# A helical minibinder against staphopain A

Staphopain A is a cysteine protease secreted by Staphylococcus aureus. The site considered here is a patch of helices and loops, where nonpolar side chains lie among charged and polar ones.

Target sequence: YNEQYVNKLENFKIRETQGNNGWCAGYTMSALLNATYNTNKYHAEAVMRFLHPNLQGQQFQFTGLTPREMIYFEQTQGRSPQLLNRMTTYNEVDNLTKNNKGIAILGSRVESRNGMHAGHAMAVVGNAKLNNGQEVIIIWNPWDNGFMTQDAKNNVIPVSNGDHYQWYSSIYGY

Starting binder, 78 residues: MTAEQREVFFDVLARLHHVPDEVLDELLDEEEADRYVLEVMGQLFADYGVDDADFFLDAFEFLRDLFRRRYREYRRRR

Computed backbone of the complex, before any changes:
């Protein structure tokens, strides 16, 4: 994208992408912690196994994490994360990211399937101001080997498979 | 490192060293080998009551690399 201003977590790198599993929160937290600590020690499957040591087979493959489990893991890593029951604003992203603080997106699928709105975690990479003045948030969906931009005033995120996720909550302050 | 951390580390190491060939045959690639390491670690760390995330993650990096070498050697001679 063409931009006047870009601010990103300096060390955010895509090291792995989500396969056929329920570990989006593990991918999201691992990428954010690797970035904010400038390390490569966090791996999604290892984080999921640490939090669920006794699940086996498909129960492990398709388990997710609750917001409480995400906060707990971040606390074990010396962080003081906070739950925010909304999307972070452009200025909040700019300030947190400049101070090397991570933001996890808690999304809910807008499309109902079998009466359900599946949860999905994604990472905030940073923010940008486009040449037309539009303010955007830069997002990593763990499914993708790439980043996307989201209008900072719109909490409905279109994702690569055509679905939409409502950004209903944030875990921040990594 | 605590005594429990040392004991569980060596217990996992021993389990990985003695993995029978029929188990190795079922591991289709290195991703499944890594998953096997994590499965053994999860079970044994819970059994020993070791809940230190930093130790778990550090141990995984070492044990993963060690087990990958054994898995690659097995696949080469297979």
């Amino acid at each position: 994208y063409n931009e006047q201003y870009v601010n990103k977590l300096e060390n955010f790198k895509i090291r792995e992408t989500q396969g056929n599993n329920g570990w989006c929160a593990g991918y999201t937290m691992s990428a954010l912690l690797n970035a904010t600590y400038n390390t490569n020690k966090y791996h999604a499957e290892a984080v999921m196994r640490f939090l669920h040591p006794n699940l086996q087979g498909q129960q492990f493959q398709f388990t997710g994490l609750t917001p409480r489990e995400m906060i707990y893991f971040e606390q074990t890593q010396g962080r003081s994360p906070q739950l925010l029951n909304r999307m972070t604003t452009y200025n909040e992203v700019d300030n947190l990211t400049k101070n090397n603080k991570g933001i996890a997106i808690l999304g809910s699928r807008v499309e109902s399937r079998n009466g359900m709105h599946a949860g999905h975690a994604m990472a905030v990479v940073g923010n940008a101001k486009l040449n037309n003045g539009q303010e955007v948030i830069i997002i990593w969906n763990p499914w993708d080997n790439g980043f996307m931009t989201q209008d900072a005033k719109n909490n409905v995120i279109p994702v690569s498979n055509g679905d939409h996720y409502q950004w209903y909550s944030s875990i921040y302050g990594y | 490192m605590t005594a429990e951390q040392r004991e569980v580390f060596f217990d996992v190491l021993a389990r990985l060293h003695h993995v029978p060939d029929e188990v190795l045959d079922e591991l289709l690639d290195e991703e499944e080998a890594d998953r096997y390491v994590l499965e053994v670690m999860g079970q044994l760390f819970a059994d020993y009551g070791v809940d230190d995330a930093d130790f778990f993650l550090d141990a995984f990096e070492f044990l993963r690399d060690l087990f990958r070498r054994r898995y690659r050697e097995y696949r080469r001679r297979r």

The binder meets the site with its third and fourth helices. Helix 3 runs past target Glu45, Ala46, Arg49 and Pro53, while helix 4 reaches from target Phe50 to Lys41, Tyr42 and His43. Below, residues belong to the binder unless marked as the target's.

All structures and outcomes here are computed predictions, not laboratory measurements. Each trial is compared with the best design so far, and its edits carry forward only if it ranks higher.

## Helix 3 and the edges of the site

Trial 1 puts asparagine in place of Gln43, a helix 3 residue that grazes target Pro53 and Asn54. The design ranks far lower, and its position on the target becomes uncertain. Such light contacts do not explain why losing one methylene costs so much.

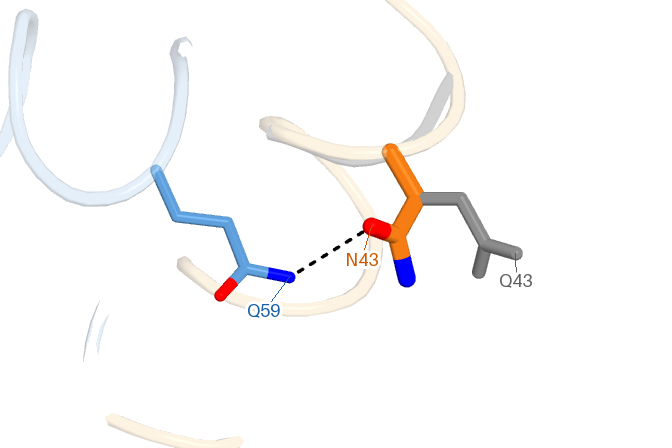
Asparagine (new, orange) in place of Gln43 (old, gray), with target Gln59 (blue) and the old binder overlaid on the new pose. Only one of the repeated predictions is pictured each time, with dashes for its possible hydrogen bonds; only those that persist from model to model count as bonds in the text.

Trial 2 combines proline in place of Ala3, serine in place of Arg35 and proline in place of Asp54. Ala3 lies off the interface, Arg35 forms a salt bridge with target Glu45, and Asp54 pairs with target Lys41 while hydrogen-bonding to target Gln77. The ranking hardly moves. Ser35 hydrogen-bonds to target Glu45, Pro54 skims target Thr76 and Gln77, and Glu61 loses its bond to target His43. New packing of Leu57 against target Phe73 may offset the lost polar contacts.

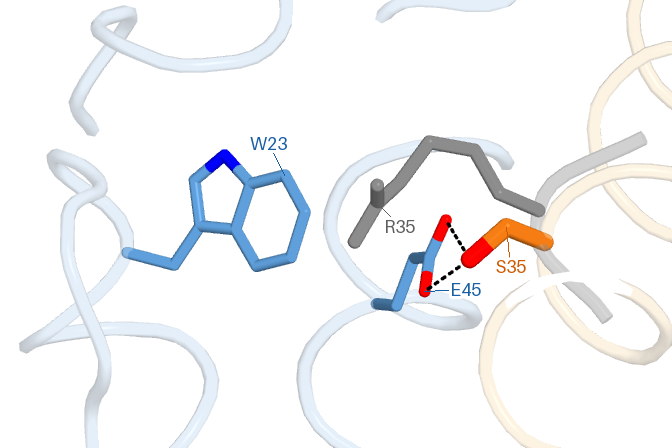
Serine in place of Arg35, with target Trp23 and Glu45.

Trial 3 has proline in place of Ala3, arginine in place of loop residue Leu28 and leucine in place of Glu39. Of the old residues, only Glu39 reaches the target, lightly, at its Arg49 and Gln56. This design ranks about the same. Leu39 brushes target Arg49, which Leu38 and Phe56 cease to cover, so extra nonpolar surface here seems to offer little.

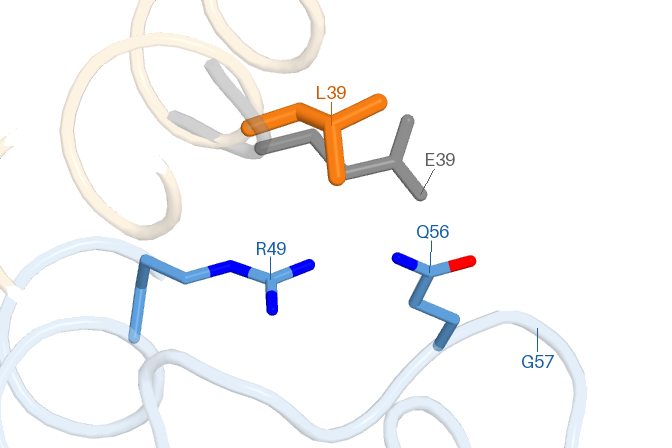
Leucine in place of Glu39, with target Arg49, Gln56 and Gly57.

Trial 4 sets asparagine in place of Glu39, beside target Arg49 and Gln56, and arginine in place of Asp51, a loop residue grazing target Phe50. The pair ranks far higher and is kept. Asn39 hydrogen-bonds to target Arg49, and Arg51 extends lightly across target Phe50, Pro53 and Tyr72. The new bond, the longer reach or the binder's reduced negative charge could each contribute.

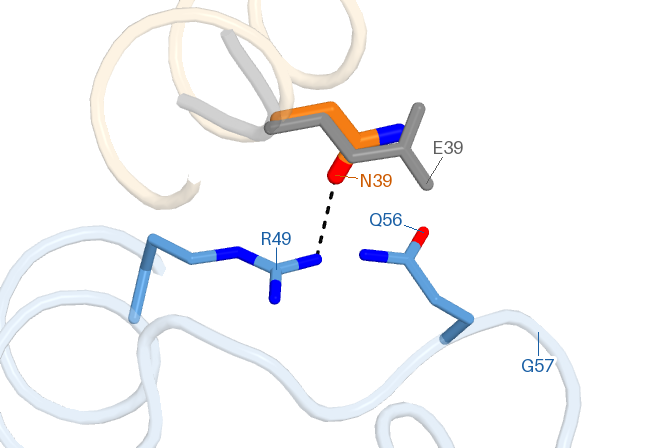
Asparagine in place of Glu39, with target Arg49, Gln56 and Gly57.

Trial 5 brings lysine in place of Leu38, isoleucine in place of Gln43 and threonine in place of Glu61. Leu38 rests against target Glu45, Ala46 and Arg49, Gln43 skims target Pro53 and Gln56, and Glu61 hydrogen-bonds to target His43. The result ranks far lower, with no reliable docking. A charge at the closely packed position 38 is a plausible cause, although an edit at 43 alone has already had this effect.

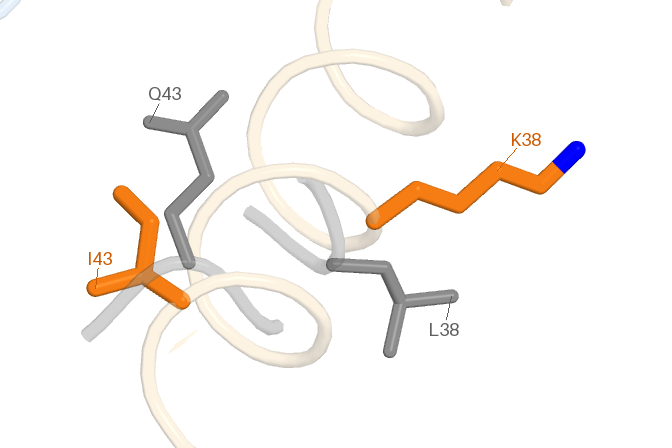
Lysine in place of Leu38 and isoleucine in place of Gln43, with the old binder overlaid on the new pose.

Trial 6 tries threonine in place of the binder's Ala46, which sits against target Pro53. The rank is essentially unchanged. Thr46 makes only glancing contact with target Pro53 and Asn54, suggesting that the added branch finds nothing to fill.

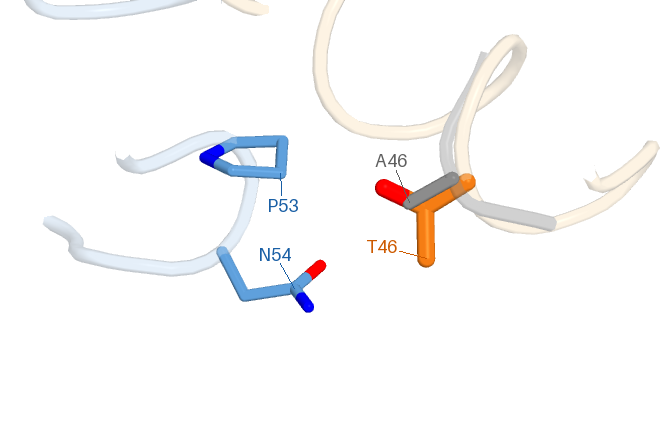
Threonine in place of binder Ala46, with target Pro53 and Asn54.

## Helix 4 and the target loop from Lys41 to His43

Trial 7 puts asparagine in place of Glu61, the helix 4 partner of target His43. It ranks higher and becomes the best design so far. Asn61 keeps that hydrogen bond and adds one to the backbone of target Lys41. Nearby, Asp58 gains a salt bridge to the same lysine and Leu57 reaches target Phe73. The shorter amide, able both to donate and to accept hydrogen bonds, probably lets the helix fit the loop more closely.

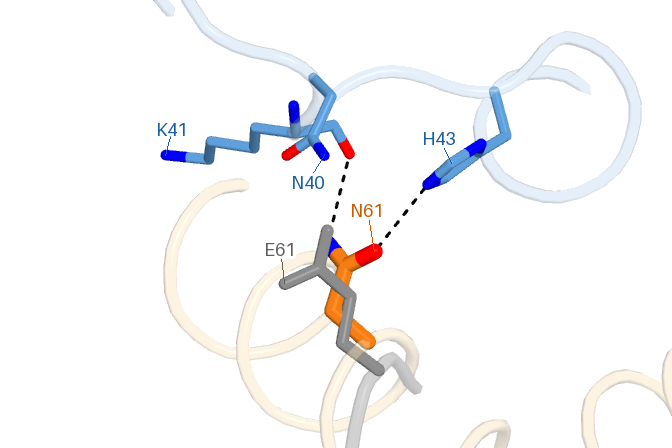
Asparagine in place of Glu61, with target Asn40, Lys41 and His43.

Trial 8 introduces glutamate in place of Asp11, aspartate in place of Leu57 and tyrosine in place of Phe60. Asp11 has no lasting target contact, Leu57 nestles among target Lys41, Tyr42, Ala46 and Phe73, and Phe60 covers target His43 and Ala46. The design ranks far lower, and no dependable complex emerges. The likeliest reason is the cost of burying a carboxylate where leucine supplies nonpolar packing.

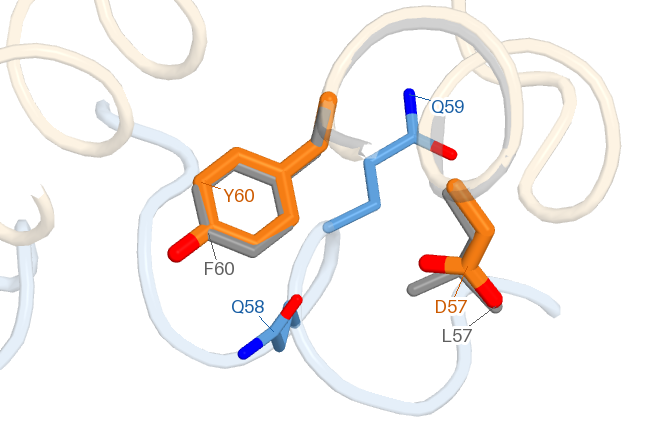
Aspartate in place of Leu57 and tyrosine in place of Phe60, with target Gln58 and Gln59 and the old binder overlaid on the new pose.

Trial 9 isolates tyrosine in place of Phe60, over target His43 and Ala46. It ranks about level with the best design so far. The new ring covers the same residues, though Asp58 loses its salt bridge. The hydroxyl appears tolerated, which strengthens the suspicion of Asp57 in the preceding trial.

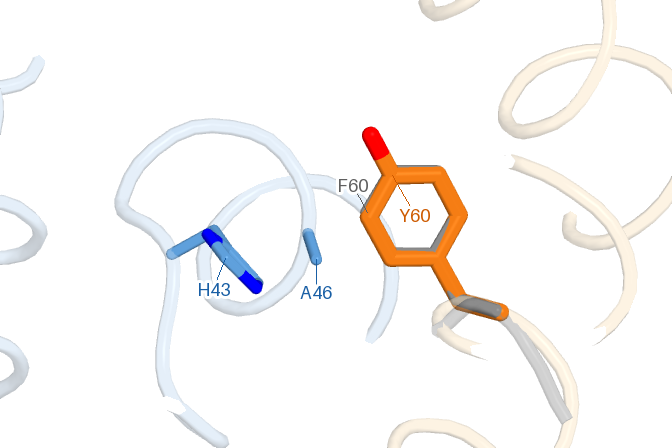
Tyrosine in place of Phe60, with target His43 and Ala46.

Trial 10 uses methionine in place of Arg51, which brushes target Phe50, Pro53 and Tyr72, and glutamine in place of Asp54, the partner of target Lys41 and Gln77. Together they rank lower. Met51 grazes only target Phe50, Gln54 offers just a hydrogen bond to target Lys41, and Asp58 also loses its salt bridge there. Weaker charge pairing may be responsible, as may the loss of the arginine.

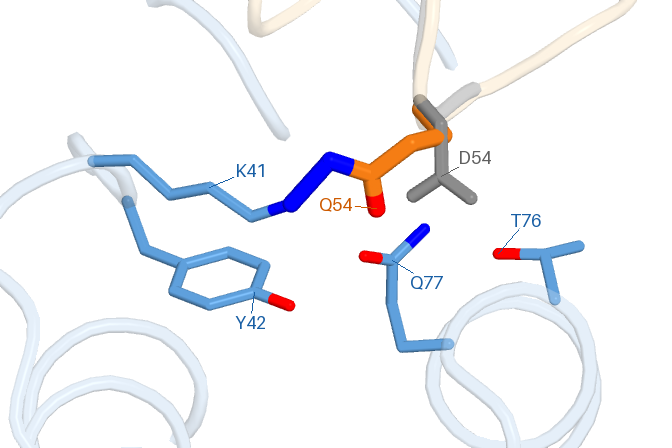
Glutamine in place of Asp54, with target Lys41, Tyr42, Thr76 and Gln77.

Trial 11 joins serine in place of Arg35, tyrosine in place of Phe60 and aspartate in place of Asn61. Arg35 pairs with target Glu45, Phe60 covers target His43 and Ala46, and Asn61 bonds to target His43 and the backbone of target Lys41. The combination ranks higher, and all three edits carry forward. Ser35 hydrogen-bonds to target Glu45, Tyr60 preserves the ring contacts, and Asp61 retains only the histidine bond. Asn39 switches from target Arg49 to Gln56, while Leu57 loses some packing. These contacts do not clearly explain the gain, and no single edit can claim it.

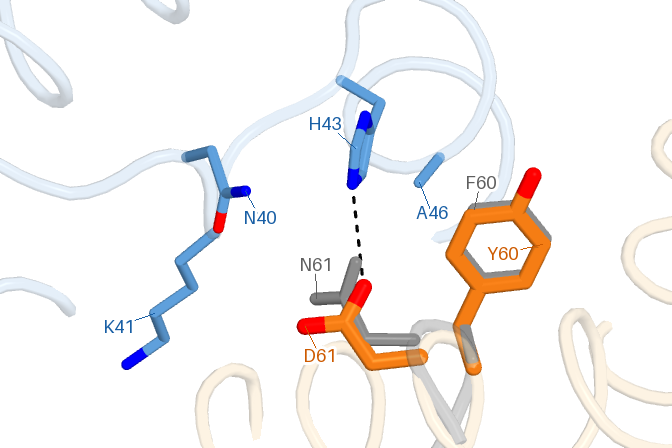
Tyrosine in place of Phe60 and aspartate in place of Asn61, with target Asn40, Lys41, His43 and Ala46.

## Both sides of the target helix bearing Ala46 and Arg49

Trial 12 places serine in place of Asn39, which bonds to target Gln56, and asparagine in place of Gly42, which lies close to target Arg49 and Pro53. The design ranks far lower and lacks a well-defined placement. There may be no room for asparagine where glycine faces the target, although the edit at 39 could also matter.

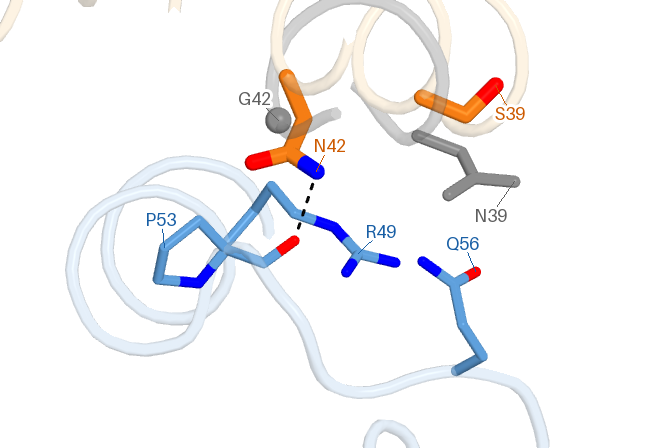
Asparagine in place of Gly42 and serine in place of Asn39, with target Arg49, Pro53 and Gln56.

Trial 13 has arginine in place of Leu28, glutamine in place of Glu32 and phenylalanine in place of Leu57. The first two positions make no steady contact, while Leu57 now leans on target Lys41 and Tyr42. The variant ranks slightly lower. Phe57 touches target Lys41, Ala46, Val47 and Phe73, but Asp61 loses its bond to target His43. The larger ring may gain its contacts by displacing a neighbour.

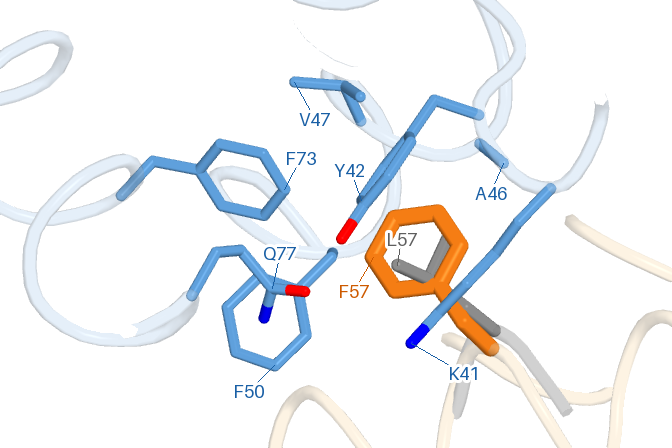
Phenylalanine in place of Leu57, with target Lys41, Tyr42, Ala46, Val47 and Phe73.

Trial 14 puts arginine in place of Ser35, asparagine in place of Asp54 and leucine in place of Tyr60. Ser35 bonds to target Glu45, Asp54 engages target Lys41 and Gln77, and Tyr60 covers target His43 and Ala46. This set ranks far lower. Arg35 regains its salt bridge, but Glu31 comes near the like-charged target Glu45, and Asn54 makes hydrogen bonds without charge pairing. Leu60 reaches only target Ala46, and Asp61 loses its bond too, so neglect of target His43 is probably part of the cost.

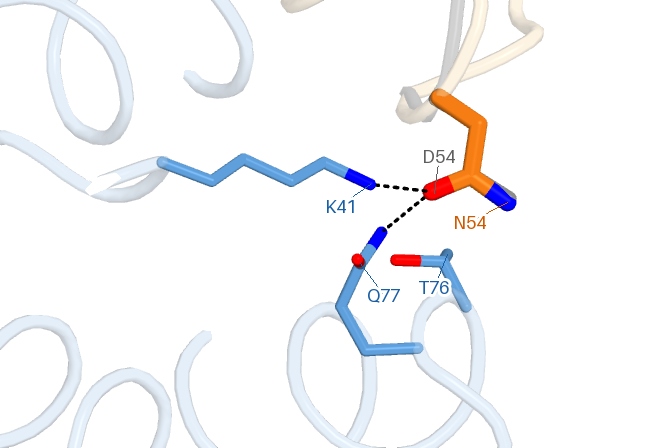
Asparagine in place of Asp54, with target Lys41, Thr76 and Gln77.

Trial 15 takes aspartate in place of Arg51, which skims target Phe50 and Tyr72, and tryptophan in place of Phe56, which lies against target Arg49 and Phe50. A slightly lower rank follows. Trp56 keeps both contacts and bonds to the backbone of target Ala46, but the binder's Ala46 and Leu57 lose packing, and Asp51 grazes only target Phe50. Either the indole's bulk or the charge reversal could outweigh the new bond.

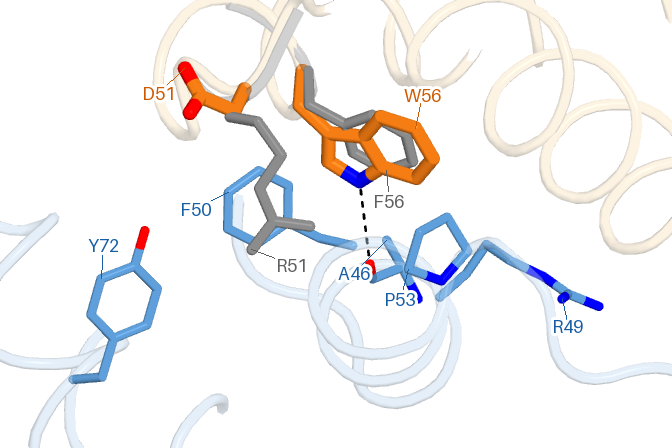
Tryptophan in place of Phe56 and aspartate in place of Arg51, with target Ala46, Arg49, Phe50, Pro53 and Tyr72.

Trial 16 pairs tyrosine in place of Leu38, seated on target Glu45, Ala46 and Arg49, with serine in place of Asp54, the partner of target Lys41 and Gln77. It ranks far lower, leaving the binding geometry unresolved. Because trial 2 tolerates the loss of Asp54, crowding by the tyrosine seems the likelier cause.

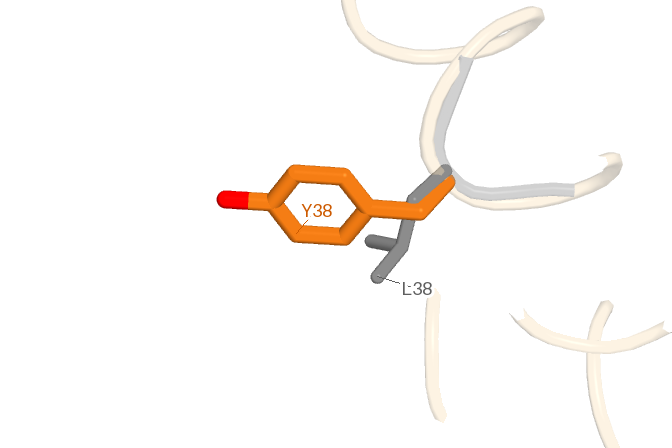
Tyrosine in place of Leu38, with the old binder overlaid on the new pose.

## Position 61 and its surroundings

Trial 17 combines phenylalanine in place of Leu57, against target Lys41 and Tyr42, with glutamate in place of Asp61, bonded to target His43. The design ranks slightly lower. Phe57 adds contacts with target Ala46, Val47, Phe50 and Phe73, yet neither Glu61 nor Tyr60 holds target His43. As in trial 13, broader packing apparently fails to repay a loss at the histidine.

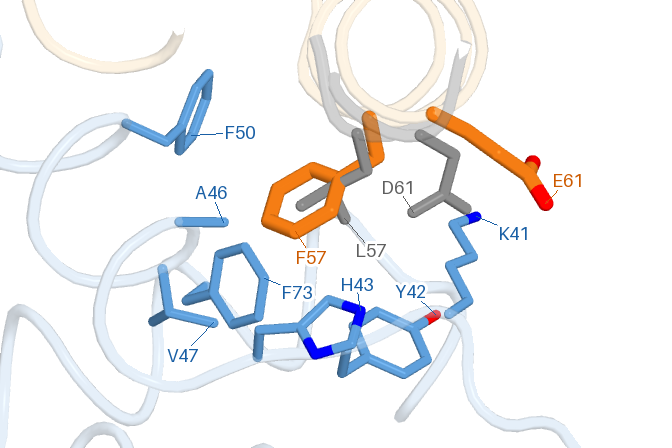
Phenylalanine in place of Leu57 and glutamate in place of Asp61, with target Lys41, Tyr42, His43, Phe50 and Phe73.

Trial 18 sets arginine in place of Asn39, glutamate in place of Gln43 and glutamate in place of Asp61. Asn39 and Asp61 hydrogen-bond to target Gln56 and His43 respectively, and Gln43 brushes target Pro53 and Gln56. The ranking stays about the same. All three new side chains make only light contact, but Arg51 gains a bond to the backbone of target Phe50, which may compensate.

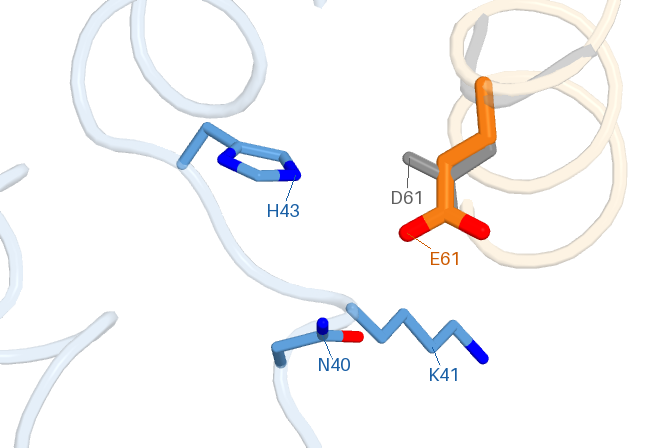
Glutamate in place of Asp61, with target Asn40, Lys41 and His43.

## The interface as a whole

The best design overall comes from trial 11. It carries Ser35, Asn39, Arg51, Tyr60 and Asp61, ranks far higher than the start, and has a confidently predicted interface.

Final sequence: MTAEQREVFFDVLARLHHVPDEVLDELLDEEEADSYVLNVMGQLFADYGVRDADFFLDAYDFLRDLFRRRYREYRRRR

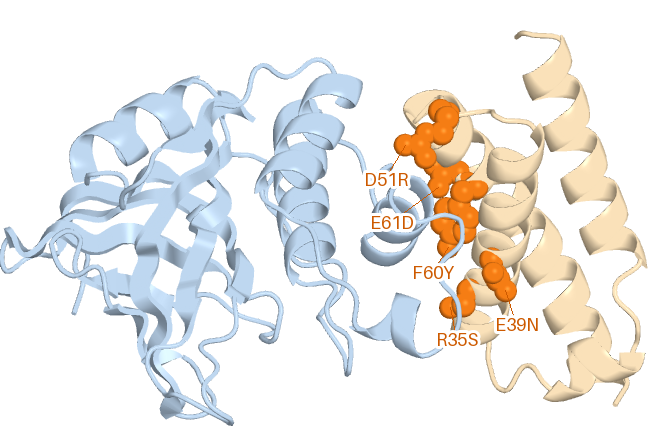
The final complex, with the target pale blue, the binder pale orange and side chains that differ from the start as orange spheres.

The predictions favor a nonpolar centre of moderate bulk. Leu38 lies on target Glu45, Ala46 and Arg49, Phe56 on target Arg49 and Phe50, and Leu57 on target Lys41 and Tyr42. Small binder residues complete the fit, with Gly42 and Ala46 near target Pro53 and Ala53 against target Phe50. At position 60, either phenylalanine or tyrosine covers target His43.

Around this centre they favor mostly short polar side chains: aspartate at 54 for target Lys41 and Gln77, asparagine at 39 for target Arg49 or Gln56, and aspartate or asparagine at 61 for target His43, which also bonds to Arg64 in the final model. Serine suffices at 35 opposite target Glu45, and arginine at 51 belongs to the favored combination.

The clearest edit to avoid is asparagine at 43. Evidence from combined edits also argues against charge at 38 or 57, extra bulk at 38 or 42, and leucine at 60. Larger rings at 56 or 57 add contacts but appear only in designs that rank slightly lower, so the predictions favor packing that leaves the neighbouring contacts intact, especially those with target Lys41 and His43.